# Fitting a nanobody to the helix and strand of an acetyltransferase

A site that mixes greasy side chains with charged ones poses an awkward problem: a binder must cover the hydrocarbon without stranding the charges away from water. This site, on the [ribosomal protein bS18]-alanine N-acetyltransferase from Bacillota, also included a strand with backbone available for hydrogen bonding.

Target sequence: MQPADAPALYKIECEAFSKPWSVSSLTALACAPNAIARIALIGEDIVGYYSLYRSFEEGDINNIAVRSDMRGRGIGTLLMRDMLSVCKQSGIDRLFLEVRASNVAAIALYEKFSFRQYSVRKKYYDGEEDAFQYALLI

Starting nanobody: QVQLQESGGGLVQAGGSLRLSCAASAANIDDYLLGWYRQAPGKERAAAAAASSLGVTLAADSVKGRFTISRDNAKNTVYLQMNSLKPEDTAVYYCAAWEVEYPSIQYWGQGTQVTVSS

In silico complex, binder last:
């Protein structure tokens, strides 16, 4: 992921999330030394991405997103497999995330890869929607 | 069951190119993600590049712009074009396949050695 990718990723963010990361935040992510962020392409076109922040052996997943017209085609699986491989190579052995309770597609993807819910943060999103907390031991 | 056979490895000088091929045998290869992993001496096996049946690709930052994955669904074959090779690209390169809907279902080839001399 490069800073120049941020505008295209912002469009994917706007499609996928009610509170999308800004172009400036995505640019900062591309430059952050503790970030792992990678993109999926068709030719030159960005069709999905993921990002996480690492701290020693832990990773905090920020987002996994696929362009809306490309969903249901295995791209989420491609991104997740790449993320797990990169984490293993980097010495990360524990992954954590928060996800909106309503985000059924993302939850299904995480559970398909053996993430397990360990907690709930009540009304975490906008004071109105619960966050499910998931973890994976790699 | 999927069987994978890599070919095209060998010895090459730094700055050179190689093209790896992986022939896949499966009744329904379009249901699989195909990819290339590499294992350098003393290191864990790491992703190099992957491709879906739709032509979606992803590559490691260390190889971005130098390696190009392509997939020929009619031939059940995935290719890795490796350009501008560096000594740190020296590794055993493995072809791999994962079932799209059941990611725990995975298959690996035997590997092909790539050696890049300085």
């Amino acid at each position: 992921m490069q800073p120049a990718d941020a505008p295209a990723l912002y469009k994917i963010e706007c499609e996928a999330f009610s509170k999308p990361w800004s172009v400036s935040s995505l640019t900062a992510l591309a430059c952050a030394p503790n970030a792992i962020a990678r993109i999926a392409l068709i030719g030159e076109d960005i069709v999905g991405y993921y990002s996480l922040y690492r701290s020693f052996e832990e990773g905090d997943i920020n987002n996994i997103a696929v362009r809306s017209d490309m969903r249901g085609r295995g791209i989420g699986t491609l991104l997740m497999r790449d993320m797990l491989s990169v984490c293993k190579q980097s010495g990360i052995d524990r992954l954590f995330l928060e996800v909106r309770a309503s985000n059924v597609a993302a939850i299904a993807l995480y559970e398909k890869f053996s993430f397990r819910q360990y907690s709930v943060r009540k009304k975490y999103y906008d004071g109105e929607e619960d966050a499910f907390q998931y973890a994976l031991l790699i | 069951q999927v069987q994978l056979q890599e070919s095209g490895g060998g010895l090459v000088q730094a700055g050179g190119s190689l093209r790896l091929s992986c022939a896949a045998s499966a009744a329904n290869i379009d249901d699989y993600l195909l990819g290339w992993y590499r294992q350098a001496p003393g290191k864990e096996r790491a992703a190099a590049a992957a491709a879906s049946s739709l032509g979606v690709t992803l590559a490691a930052d260390s190889v971005k712009g130098r390696f190009t994955i392509s997939r020929d669904n009619a031939k059940n074959t995935v290719y890795l074009q490796m350009n501008s090779l560096k000594p740190e690209d020296t590794a055993v390169y493995y072809c791999a396949a994962w079932e799209v809907e059941y990611p725990s279902i995975q298959y690996w080839g035997q590997g092909t050695q790539v050696t890049v001399s300085s």

All structures and effects described here came from computation, not from experiment. Numbering is sequential along each chain rather than by an antibody scheme.

Initially, the nanobody's CDR2 loop lay along target residues R38 to I42, while CDR1 and CDR3 met the target's helical surface around L78, R81 and K112. Each round mutated the parent sequence, meaning the best design so far.

## Round 1: G55Y

Predicted affinity after G55Y stood below that of the parent sequence. G55, in CDR2, had only grazed target L41 and I42, and the tyrosine variant could not be placed reliably. The loop may have needed glycine's small size or backbone freedom.

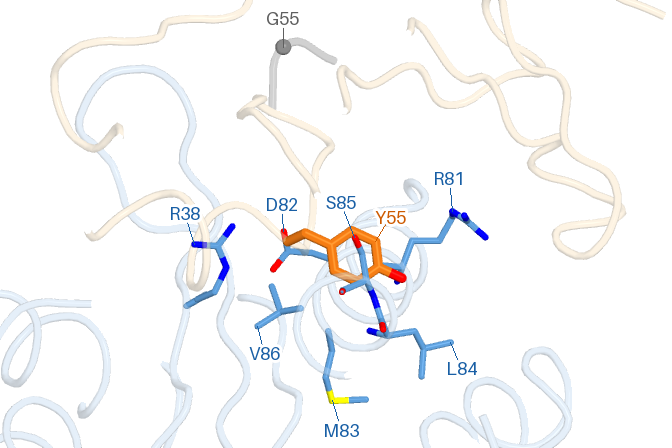
G55Y laid onto the parent's pose, with the old side chain gray, the new one orange, and target residues including R38, R81 and D82 blue. Each close-up shows one of several predicted models, with close polar atoms joined by dashes; only those that persist from model to model count as bonds in the text.

## Round 2: A50Y, T57M and Q106W

In silico, the affinity of the A50Y, T57M and Q106W variant declined relative to the parent. In CDR2, A50 had brushed target L78 and T57 had shared a backbone hydrogen bond with target L41. In CDR3, Q106 had just reached target R81. No dependable pose emerged. Three larger side chains may have crowded the interface, but their effects could not be separated.

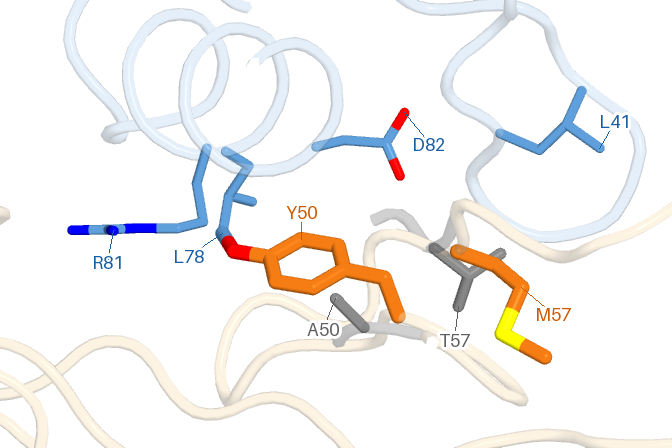
T57M and A50Y, with target L41, L78, R81 and D82.

## Round 3: L33N

Carrying L33N, the binder was predicted to bind less readily. L33, in CDR1, had rested against target T77 and L78, whereas the variant's position was uncertain. Asparagine is close to leucine in size but polar, so it probably suited that hydrophobic contact poorly.

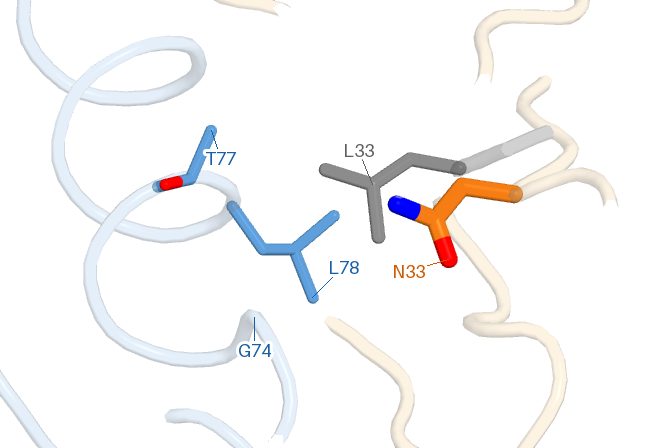
L33N, with target G74, T77 and L78.

## Round 4: T57R

Under T57R, computed affinity moved downward, and the model found no convincing pose. This CDR2 residue had bonded to target L41 through its backbone, which arginine could also do in principle. However, threonine's branched side chain favors an extended backbone and may have helped hold the pairing in shape.

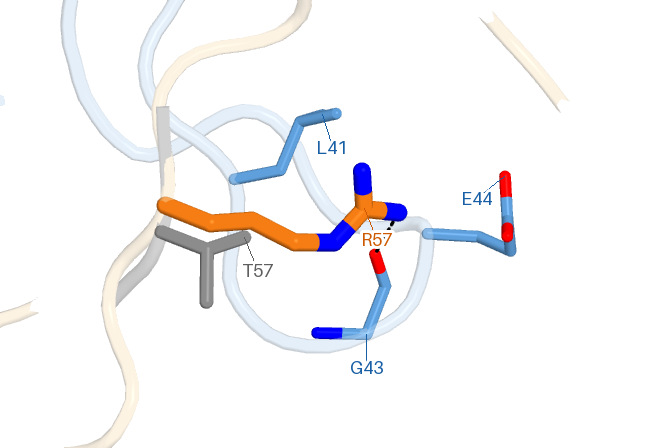
T57R, with target L41, G43 and E44.

## Round 5: P103V

The modelling suggested that P103V rendered the binder less potent than the parent. P103, in CDR3, had nestled against target K112 and F113, while valine's contacts could not be established. Valine is also nonpolar, so the missing ingredient may have been proline's ring and its restraint on the loop.

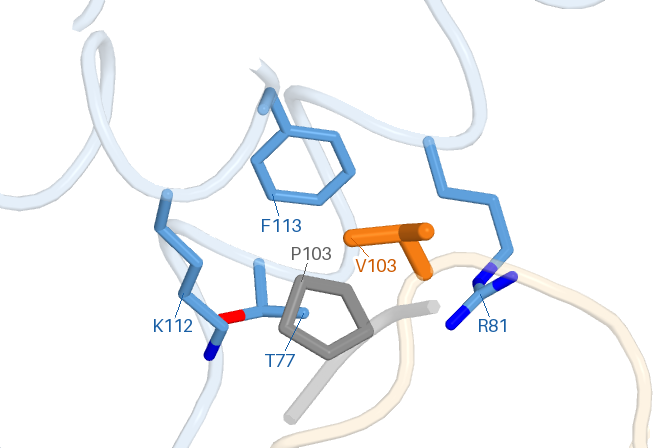
P103V, with target T77, R81, K112 and F113.

## Round 6: Q106E

Modelled affinity after Q106E stood above that of the parent, which was still the starting design. The CDR3 glutamine had hardly touched target R81, but glutamate, similar in shape and negatively charged, formed a salt bridge with it. That pairing plausibly drove the gain, although binder L58 also picked up a contact with target L79. Q106E was carried forward.

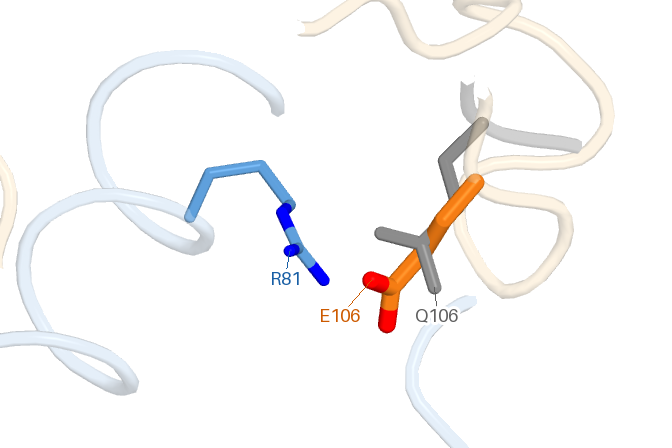
Q106E, with target R81.

## Round 7: L34M, A50V and W98L

In silico, affinity with L34M, A50V and W98L improved greatly over the parent. In CDR2, V50 pressed against target L78, which alanine had only brushed. In CDR3, L98 lay against target R81 as tryptophan had. CDR1 position 34 made no lasting target contact before or after.

Elsewhere, the backbone of binder P103 gained a hydrogen bond to target R81, while binder V56 and L58 lost contacts with target L78 and L79, respectively. Fuller packing at position 50 or less bulk at 98 may have helped, but neither was tested alone. All three mutations joined the parent sequence.

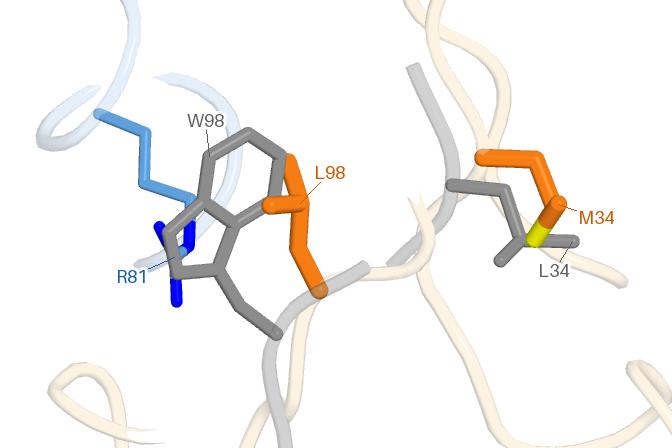
W98L and L34M, with target R81.

## Round 8: E101L

Under E101L, predicted affinity moved sharply upward. Local contacts explained little: the CDR3 glutamate had skimmed target K112, and leucine merely skimmed target T77 and K112.

The whole pose shifted, however. Binder L33 moved from target T77 and L78 to R81 and D82, binder Y37 gained a hydrogen bond to target S85, and binder A46 left target Q89. Removing a charge that is costly to shield from water may have allowed this new seating. E101L was kept.

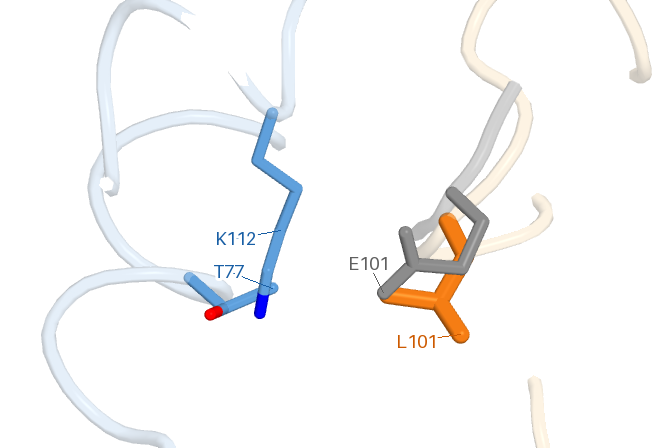
E101L, with the old binder laid onto the new pose and target T77 and K112 shown.

## Round 9: G55A

With G55A, the binder was expected to bind far less readily than its new parent. The CDR2 glycine had lightly touched target L41, I42 and G43, and the variant had no trustworthy pose. Since even a methyl group was costly, this loop probably relied on a backbone shape that only glycine adopts easily.

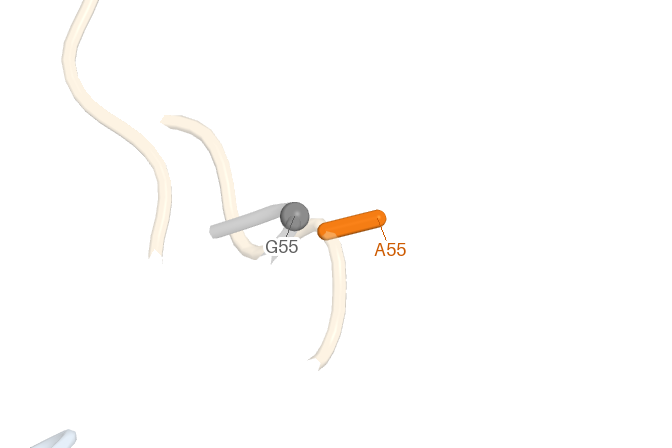
G55A, with no target residue close enough to be drawn.

## Round 10: V56I

V56I was predicted to render the binder much less potent than the parent. V56, in CDR2, had sat among target I42, I75 and L78. Isoleucine keeps the chemistry and adds just one carbon, yet the variant could not be positioned with confidence, suggesting that this hydrophobic niche had little spare room.

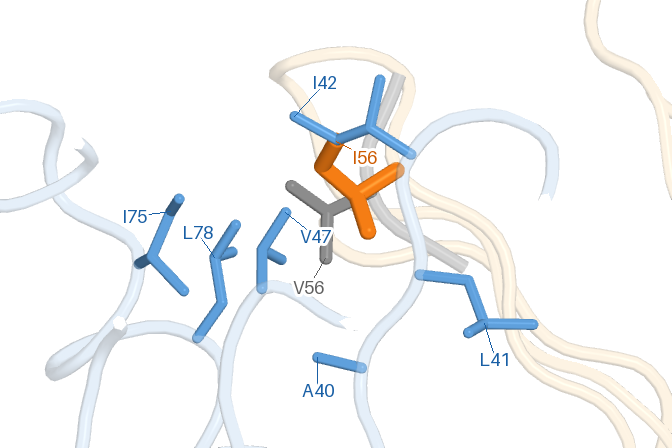
V56I laid onto the parent's pose, with target residues including I42, I75 and L78.

## Round 11: V100I

Computed affinity after V100I stood far below that of the parent. The CDR3 valine had leaned on target L78. Isoleucine instead met target T77 and hydrogen bonded through its backbone to target K112. Binder E106 regained a salt bridge with target R81, but binder L33 lost its packing on that arginine, and binder R45 lost a hydrogen bond to target Q89. The larger side chain apparently forced an unfavorable trade.

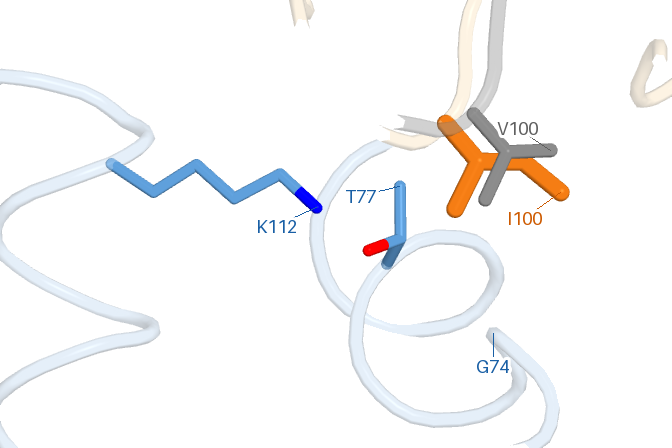
V100I, with the old binder laid onto the new pose and target G74, T77 and K112 shown.

## Round 12: V56F, L98Q and V100L

In silico, affinity with V56F, L98Q and V100L declined steeply relative to the parent, and no reliable pose remained. Binder V56 had contacted target I42, I75 and L78, while binder L98 and V100 had covered target R81 and L78, respectively. Enlarging both valines echoed the previous two rounds, though the polar glutamine could also have contributed.

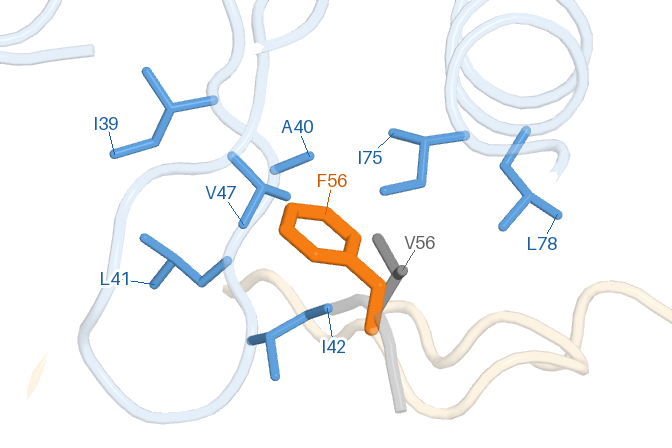
V56F laid onto the parent's pose, with target residues including I42, I75 and L78.

## Round 13: V50I, V56A and L98T

Bearing V50I, V56A and L98T, the binder was predicted to bind far less readily. Binder V50, by now only grazing target R38 and D82, became an isoleucine packed against target L78 and D82. Binder A56 kept target I42 and I75 but no longer reached L78, and binder T98 scarcely met target R81, which leucine had covered.

The pose also shifted, separating binder L33 from target D82 and binder Y37 from target S85 and Q89. These losses seemingly outweighed the new packing, although no single mutation could be blamed.

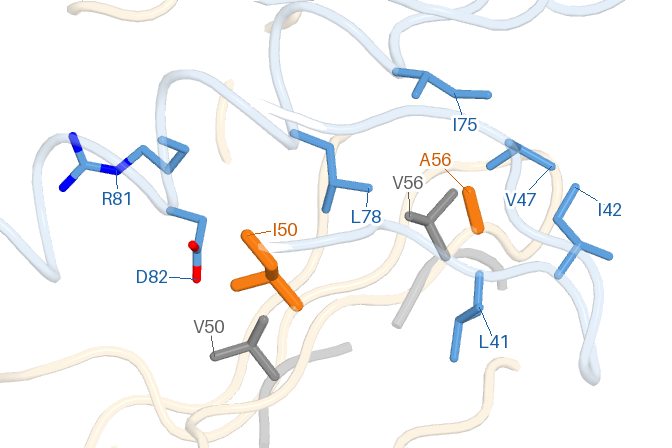
V56A and V50I, with target residues including I42, I75, L78 and D82.

## Round 14: L58V

Under L58V, modelled affinity moved far downward. L58, in CDR2, had spanned from the target's strand at R38, I39 and A40 to its helix at D82. The variant's placement was unresolved, and valine was probably too short to bridge the two.

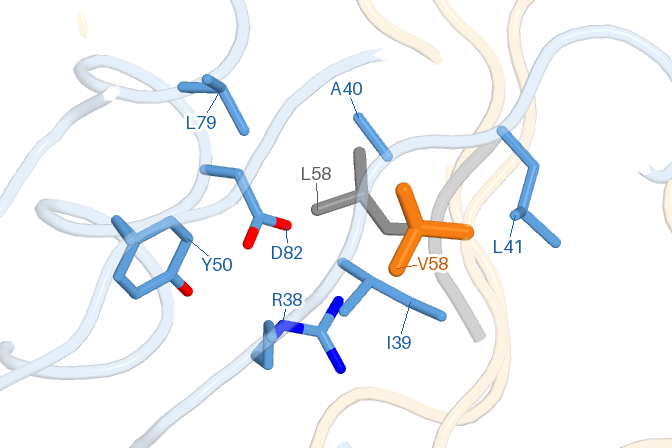
L58V laid onto the parent's pose, with target residues including R38, I39, A40 and D82.

## Round 15: L101F

By computation, L101F rendered the binder much less potent than the parent and left no credible pose. The CDR3 leucine's faint contacts with target T77 and K112 did not explain so large a drop. A rigid aromatic ring may have disturbed the loop's fit.

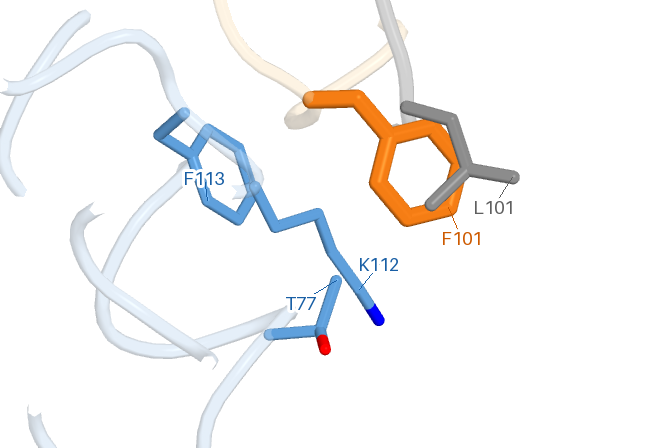
L101F laid onto the parent's pose, with target T77, K112 and F113.

## The resulting design

The best design came from round 8. It carried L34M, A50V, W98L, E101L and Q106E, and its predicted affinity was far above that of the start.

Final sequence: QVQLQESGGGLVQAGGSLRLSCAASAANIDDYLMGWYRQAPGKERAAAAVASSLGVTLAADSVKGRFTISRDNAKNTVYLQMNSLKPEDTAVYYCAALEVLYPSIEYWGQGTQVTVSS

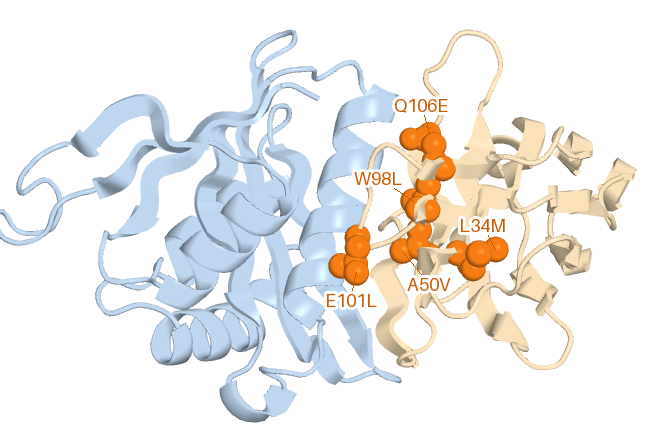
The final complex, with the target pale blue, the binder pale orange and the side chains that differ from the start as orange spheres.

## What this target wants from a binder

Along the target's strand, the predictions favored a precisely sized CDR2: glycine at 55, valine at 56 among target I42, I75 and L78, threonine at 57 pairing its backbone with target L41, and leucine at 58 reaching across to the helix.

Around target R81, they favored nonpolar packing from binder L33, L98 and P103, with hydrogen bonds supplied by the backbones of binder E99 and P103. Nearby, binder V100 covered target L78, and leucine at binder position 101 beat both glutamate and phenylalanine. Binder M34, V50 and L98 were favored as a group.

Polar partners completed the modelled interface. Glutamate was preferred to glutamine at binder position 106, pairing first with target R81 and finally with target K88. From the binder's framework, Y37, R45, D61 and K64 bonded to target S85, Q89, M1 and D5, respectively, though these positions were never varied.

The predictions argued against adding a side chain at binder position 55, enlarging the valines at 56 or 100, shortening L58, making L33 polar, or replacing T57 or P103. At several of these positions, a single carbon was enough to cause a large drop in predicted affinity.